A tryptophan on one of the target's helices stood out at this site, among aliphatic side chains and a few polar ones. The target was a rubrerythrin diiron-binding domain-containing protein from Bacillales, and the binder was a helical minibinder of 94 residues. Nothing was measured: all structures and effects on binding came from prediction.

Target sequence: MPLPYSALQESMRIIHDTAAGESNAEAFYRRLLELAPSEEERTIISSIRDDERRHLQILREIYLAFTGKEVQVSVPISVYNEATSYEGALKQALYTKWRMIEQAGSILAAMPTGYYQNLLAKIAVDNVAIVSKWNYLLISLLHS

Starting binder: SLADALAGALRQSESQAESAKRSGNPNLPEIEEALERFRRSLEEFERAVEAVESAPPPSSPEGREAAERRRRELLSRGQEAQRALQNFQMAALQ

This is the structural model for those sequences.
């Protein structure tokens, strides 16, 4: 059963806003890699960053396909300076990803079946692994 | 698949709960309760996956409606399992 047209419009807004934040995401990961206390942690963080880069490119592709428009890069918040500590940054990353997972469920329900819905579904699978990595890093820090 | 990813998350969660038990984490009761809820929700999601994967292609209005019900159940159970994982992760951080 297809969802109302307004649900698809809202989904495209969410996809746009997520993909528009690429430069802020890059700054966040750069800072986090500076703060990480070990090579193991930097390797895990790098893997998450690489997955996120891929996911943002996929979201840009979906937005273009459904709207005919390129994602507008947001005015950069050039520094991810809201994270004042490694622990705080890990918490923010975990909570932000869970919020995105909730939004992805609504977006998947609104999209027509086919190629682009399948691309989003693959991102949803990846996001379970990503939240598990964030949780691992945070638990390791707090219970070392 | 999502089910495979969640199964991996469950294994990690079980390891974390065991570590919390060994360390005397005062939040252990909440952690164990959240783990059990996550385990059960994943079992329900896995059953929903099997129901969809084992069903024949629909060839009638009744078959199409049954397929729709299975699809809705699958989506609902997946969301519930992801929420249960989130609740576990929050409990483990207390």
């Amino acid at each position: 059963m297809p969802l109302p047209y307004s649900a698809l419009q809202e989904s495209m807004r969410i996809i746009h806003d997520t993909a528009a934040g690429e430069s802020n995401a890059e700054a966040f990961y750069r800072r986090l890699l500076e703060l990480a206390p070990s090579e193991e942690e930097r390797t895990i963080i790098s893997s998450i960053r690489d997955d996120e880069r891929r996911h943002l490119q996929i979201l840009r592709e979906i937005y273009l396909a459904f709207t005919g428009k390129e994602v507008q890069v947001s005015v950069p918040i050039s520094v991810y300076n809201e994270a004042t500590s490694y622990e705080g940054a890990l918490k923010q990353a975990l909570y932000t990803k869970w919020r995105m997972i909730e939004q992805a469920g609504s977006i998947l329900a609104a999209m027509p079946t086919g190629y682009y819905q399948n691309l989003l579904a693959k991102i949803a699978v990846d996001n379970v692994a990503i939240v598990s990595k964030w949780n691992y890093l945070l638990i390791s820090l707090l219970h070392s | 698949s999502l089910a495979d990813a969640l199964a991996g998350a469950l294994r990690q969660s079980e390891s974390q709960a065991e570590s919390a038990k060994r360390s005397g984490n005062p939040n252990l009761p909440e952690i164990e309760e959240a783990l059990e809820r996550f385990r059960r929700s994943l079992e329900e999601f896995e059953r929903a996956v099997e129901a969809v994967e084992s069903a024949p292609p629909p060839s009638s209005p009744e078959g199409r409606e049954a397929a729709e019900r299975r699809r809705r159940e699958l989506l609902s159970r997946g969301q519930e399992a992801q929420r249960a994982l989130q609740n576990f992760q929050m409990a483990a951080l207390q």

In the starting model, binder helix 3 laid Leu85, Gln86 and Gln89 against that tryptophan, Trp98, with Met90 and Leu93 on neighbouring hydrophobic residues. Helix 1 met target Val128, Ser132 and Asn135. Every substitution below was in the binder, and each variant was compared with its parent, the best design up to that point.

## Gln86Arg

Predicted binding after Gln86Arg was greatly reduced. Gln86 had rested against target Trp98, and the arginine variant could not be placed reliably on the target. Target Glu102 offered an opposite charge nearby, but that evidently did not suffice in this parent.

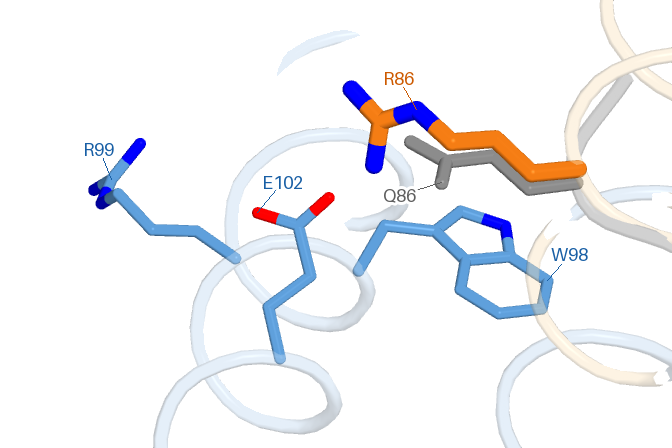
Gln86Arg near target Trp98, Arg99 and Glu102, with the old side chain gray, the new one orange and target residues blue. Here and below, any dashes link polar atoms that lie close in one sampled model; a bond that most other predictions lack is treated as absent in the text.

## Glu32Gln, Glu46Arg and Ala92Leu

Introducing Glu32Gln, Glu46Arg and Ala92Leu sharply decreased predicted affinity. The two helix 2 glutamates had made no consistent contact with the target, while Ala92 in helix 3 had grazed target Ile139 and His143. No dependable binding mode emerged, and this variant alone could not separate the three effects.

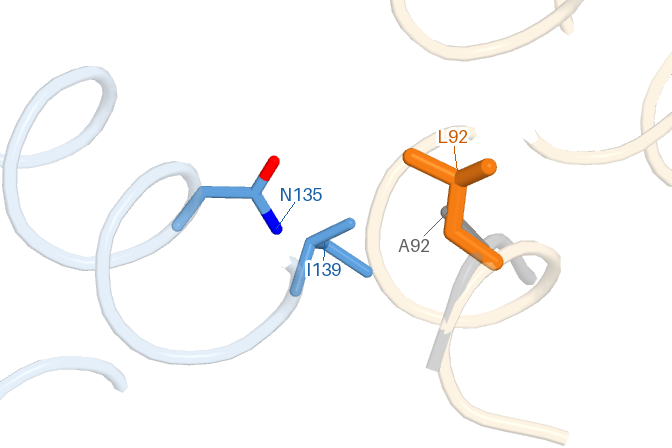
Ala92Leu beside target Asn135 and Ile139.

## Ala92Leu

Ala92Leu by itself gave a large decline from the parent in predicted affinity. The binder's placement again became uncertain, so this substitution was enough to account for the previous result. The space beside target Ile139 probably fitted a methyl group but not a branched leucine.

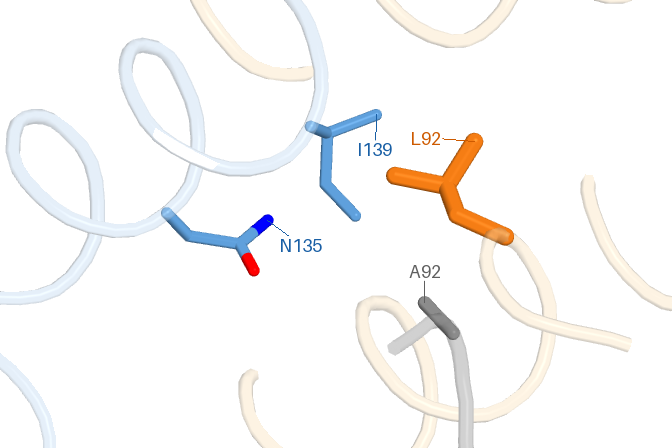
Ala92Leu with target Asn135 and Ile139.

## Gln89Ile

Gln89Ile was predicted to be strongly affinity-reducing. Gln89 had hydrogen-bonded to target Trp98 while lying against both that ring and target Asn135. Isoleucine's side chain cannot form such a bond, which may be why no well-defined complex resulted.

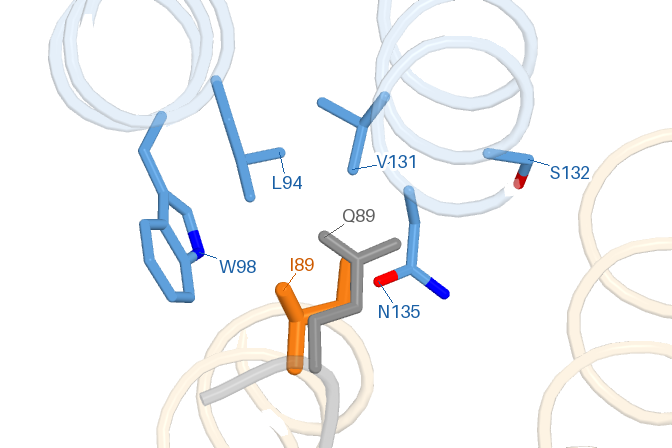
Gln89Ile among target Leu94, Trp98, Val131, Ser132 and Asn135.

## Leu2Pro

After Leu2Pro, modelled binding fell steeply. Leu2, at the start of helix 1, had brushed target Ala124, Val125 and Val128, and the variant had no reliable placement. Proline may have lacked the reach for this hydrophobic patch.

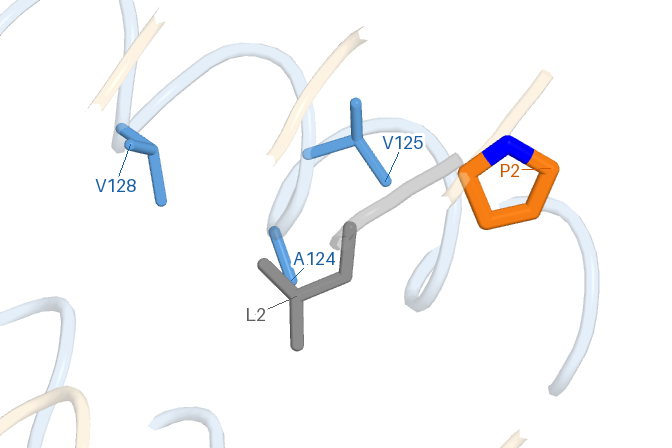
Leu2Pro near target Ala124, Val125 and Val128.

## Gln89His

Putting in Gln89His greatly lowered the expected affinity. Glutamine's hold on target Trp98 and Asn135 gave way to an uncertain arrangement. Histidine can also form hydrogen bonds, so the position seemed to require glutamine's shape as well as its polarity.

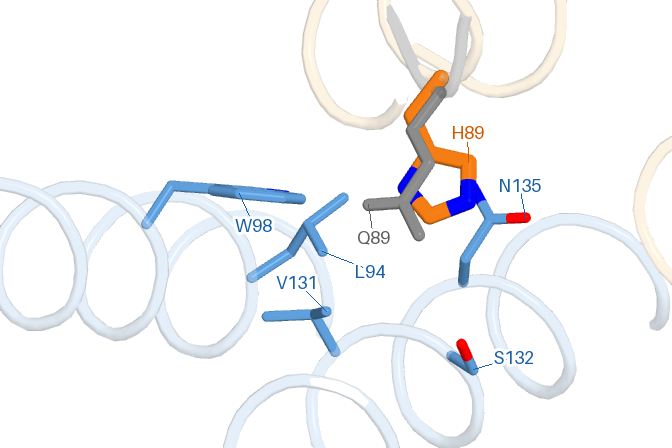
Gln89His with target Trp98, Ser132 and Asn135.

## Leu2Ile

With Leu2Ile, computed affinity dropped far below the parent's. The binder no longer settled on the target, although isoleucine is as hydrophobic as leucine. Like proline, it may have had the wrong shape, but the light original contacts around target Val125 hardly explained so large a loss.

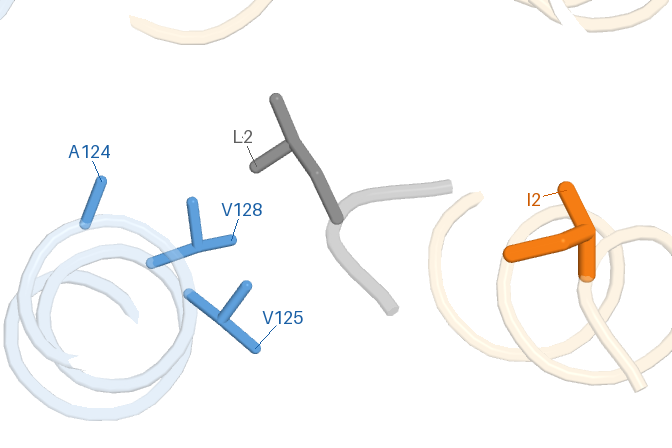
Leu2Ile near target Ala124, Val125 and Val128.

## Ser1Gly

Ser1Gly was modelled as strongly affinity-reducing. Ser1, just ahead of helix 1, had only skimmed target Val125, yet the variant's placement was unreliable. Serine can cap a helix, but such sensitivity may simply have meant that the starting complex was marginal.

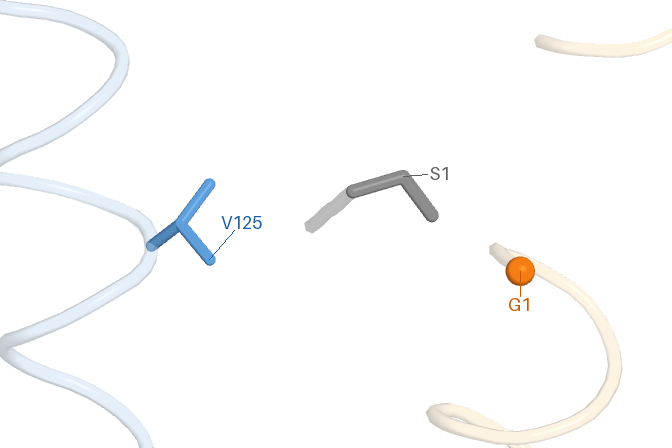
Ser1Gly beside target Val125.

## Gln89Arg

Predicted binding after Gln89Arg was much weaker. No credible complex formed to replace the glutamine's contacts with target Trp98 and Asn135. Together with isoleucine and histidine, the long, charged arginine suggested a spot closely matched to a neutral amide.

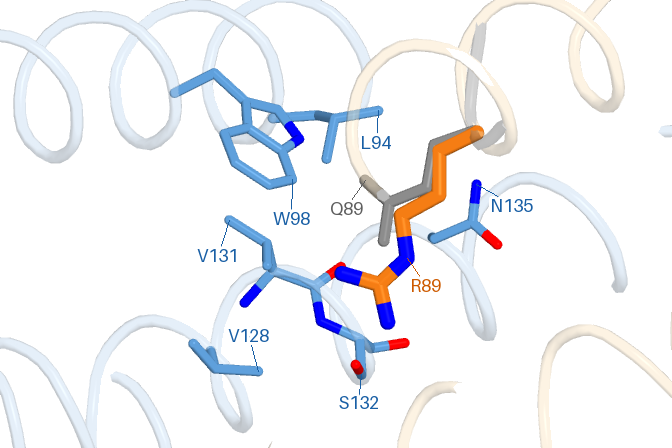
Gln89Arg with target Trp98, Val128, Ser132 and Asn135.

## Asn27His, Arg64Glu and Gln86Arg

Introducing Asn27His, Arg64Glu and Gln86Arg greatly increased predicted affinity, and this variant became the parent. Arg86 kept the contact with target Trp98 and added a salt bridge to target Glu102. Position 27, in a loop, and position 64, in helix 3, made no lasting target contact before or after. Since Gln86Arg alone had fared badly, the gain belonged to the combination, perhaps through an indirect effect on the binder's fold.

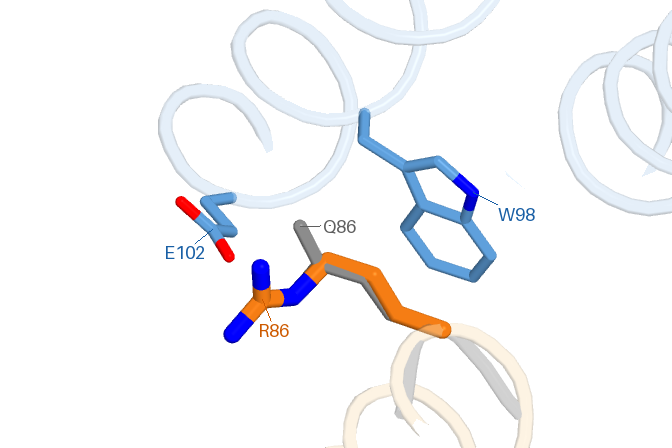
Gln86Arg with target Trp98 and Glu102.

## Leu74Arg

Leu74Arg brought an improvement over the parent in predicted affinity and was carried forward. Neither side chain at this helix 3 position engaged the target. Elsewhere, binder Gln12 gained a hydrogen bond to target Asn135 and binder Gln79 one to the backbone of target Gly105, while binder Leu93 lost contact with target Ile139. The benefit was presumably indirect.

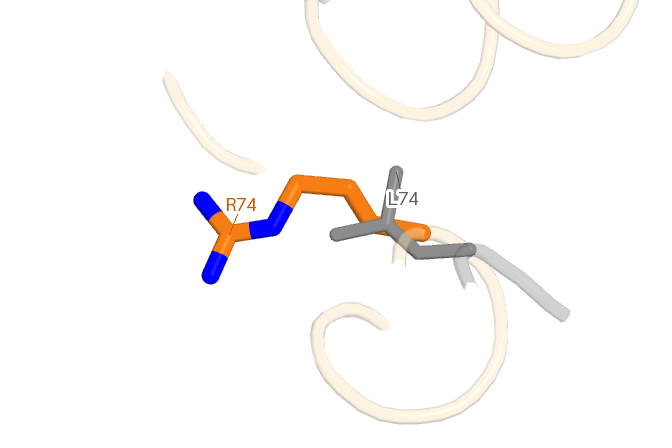
Leu74Arg, with no target residue close enough to be drawn.

## Val49Thr

Val49Thr was predicted to be roughly affinity-neutral and was not kept. This helix 2 position stayed clear of the target, consistent with its tolerating a similarly shaped polar residue. A new contact between binder Leu75 and target Leu108 brought no evident benefit.

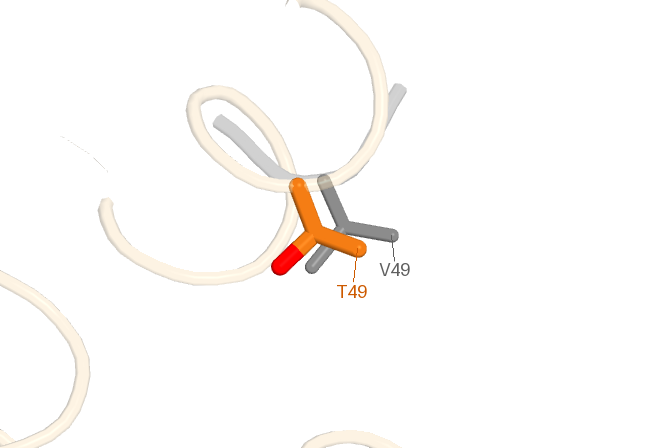
Val49Thr, with no target residue within drawing range.

## Arg86Ile

Modelled binding after Arg86Ile was about the same, so arginine stayed. In this parent Arg86 lay against target Trp98 without the earlier salt bridge, and isoleucine touched both Trp98 and target Ile101. Binder Leu75, Gln79 and Arg83 picked up contacts with target Leu108, Gly105 and Glu102 respectively, the last a salt bridge. Meanwhile binder Leu85 left Trp98, and binder Met90 left target Leu94 and Tyr95. Gains and losses apparently cancelled, and a charge at position 86 was not essential.

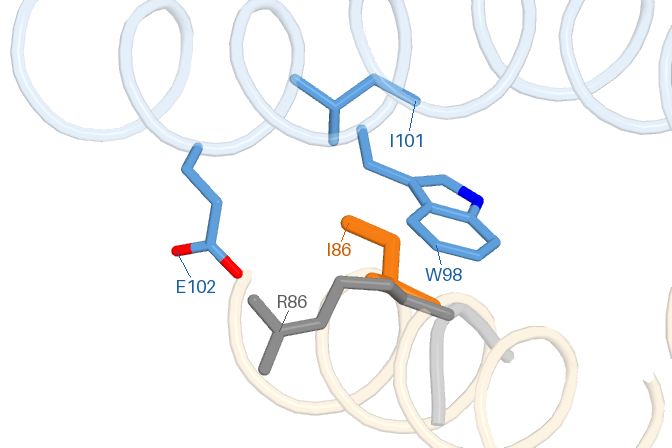
Arg86Ile with target Trp98, Ile101 and Glu102.

## Ser1Asp, Gln12Met and Leu93Lys

Introducing Ser1Asp, Gln12Met and Leu93Lys sharply decreased expected affinity, leaving the binder's position unresolved. Ser1 had skimmed target Val125, Gln12 had hydrogen-bonded to target Asn135 and the backbone of target Ser132, and Leu93 had rested on target Leu138. Methionine could not keep those bonds and lysine put a charge beside a hydrophobic residue, but no single cause was isolated.

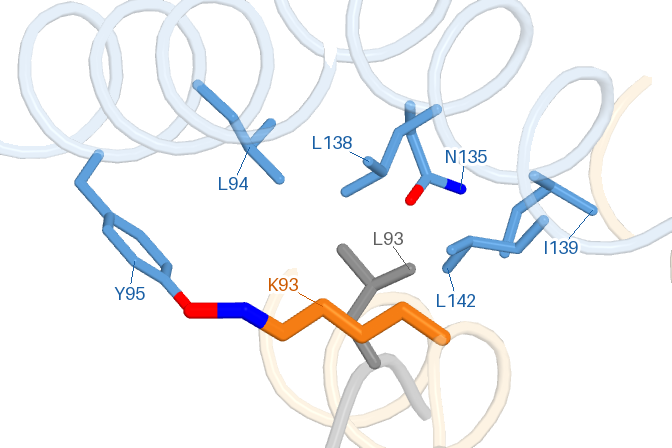
Leu93Lys with target Leu94, Tyr95, Leu138 and Ile139.

## Leu93Glu

Leu93Glu produced a large decline from the parent in computed affinity. Glutamate still touched target Leu138 and even added a hydrogen bond to target Tyr95. The cost of partly burying a carboxylate in hydrophobic surroundings probably outweighed that bond.

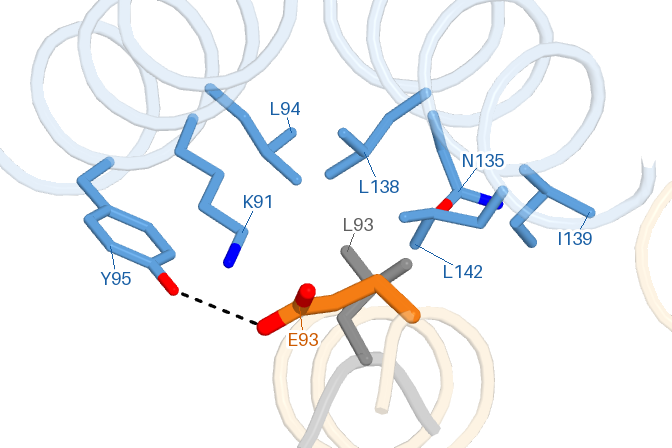
Leu93Glu with target Lys91, Tyr95, Leu138 and Ile139.

## Ser19Tyr

Ser19Tyr came out as essentially affinity-neutral in the prediction and was not retained. Ser19, in helix 1, had only just reached target His143, whereas tyrosine lay against it. Extra contact at this edge of the site seemed to add little.

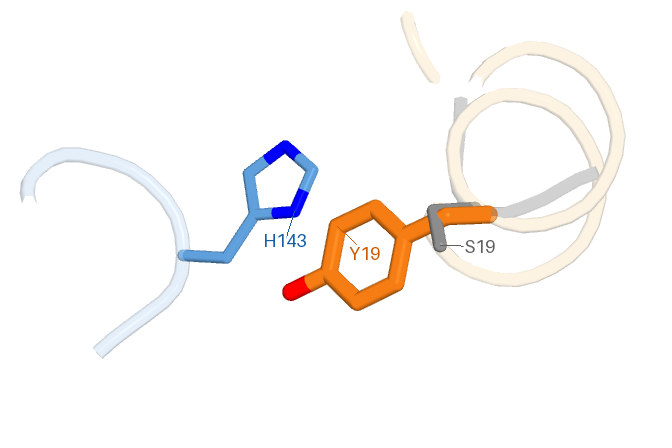
Ser19Tyr beside target His143.

## Gln12Phe, Gln82Phe and Asn87Asp

Predicted binding after Gln12Phe, Gln82Phe and Asn87Asp was greatly reduced. Phe12 traded glutamine's hydrogen bonds for contact with target Val128, Ala129 and Ser132. Gln82 had grazed target Trp98, Ile101 and Val128, while Phe82 lay across Ile101, Glu102, Ala104, Gly105 and Leu108. Position 87 remained out of contact.

The binder also moved. Its Leu2 and Ala5 left target Val125 and Val128 for Gln117 and Ala121, its Leu6 lost Val128, and its Gln16 gained a hydrogen bond to target Ser132. The bulky rings may have displaced helix 1, though no substitution was tested separately.

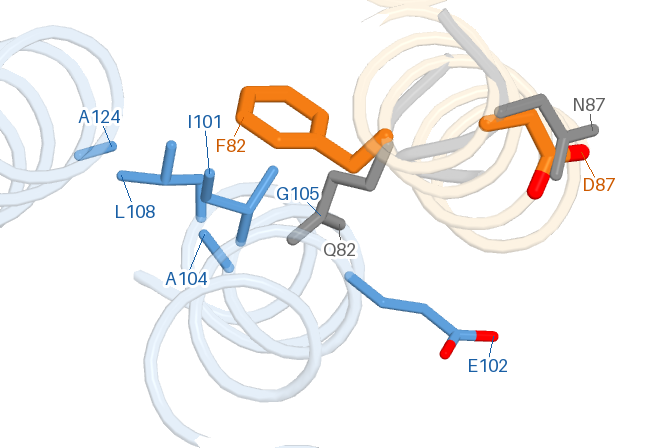
Gln82Phe and Asn87Asp with target Ile101, Glu102, Gly105 and Leu108.

## The best design

The best design carried Asn27His, Arg64Glu, Leu74Arg and Gln86Arg. It was predicted to bind far better than the starting binder, with a confidently modelled interface.

Final binder: SLADALAGALRQSESQAESAKRSGNPHLPEIEEALERFRRSLEEFERAVEAVESAPPPSSPEGEEAAERRRRERLSRGQEAQRALRNFQMAALQ

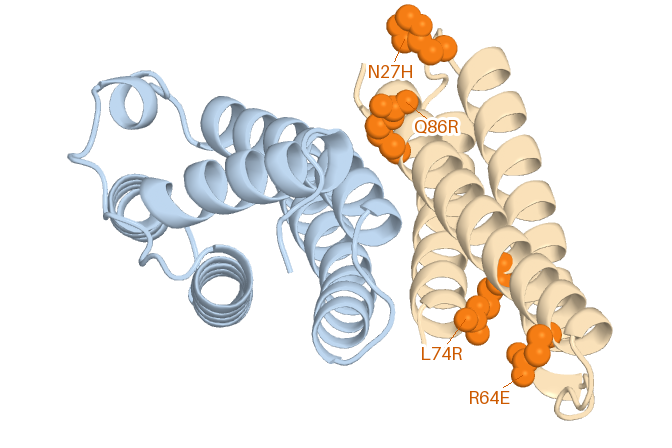
The final complex, with the target pale blue, the binder pale orange and side chains that differ from the start as orange spheres.

## What the target wanted

The predictions favored covering target Trp98 with binder Leu85, Arg86 and Gln89. Position 89 needed glutamine's hydrogen-bonding amide, whereas position 86 accepted arginine or isoleucine once the distant substitutions were present. Hydrophobic side chains flanked this centre: binder Met90 on target Leu94 and Tyr95, and binder Leu93 on target Leu138.

On helix 1, the favored arrangement put Leu2 on target Val125, and Ala5 and Leu6 on target Val128. Binder Gln12 and Gln16 hydrogen-bonded to target Asn135, and Gln12 also bonded to the backbone of target Ser132. From helix 3, Gln79 did the same with target Gly105.

The predictions argued against bulk at binder position 92, charge at 93, and replacing Ser1, Leu2 or Gln89, although all but position 93 were tested singly only in the sensitive starting design. Combinations that removed Gln12 also fared badly. Added contact alone did not raise predicted affinity, and both improvements involved positions away from the interface.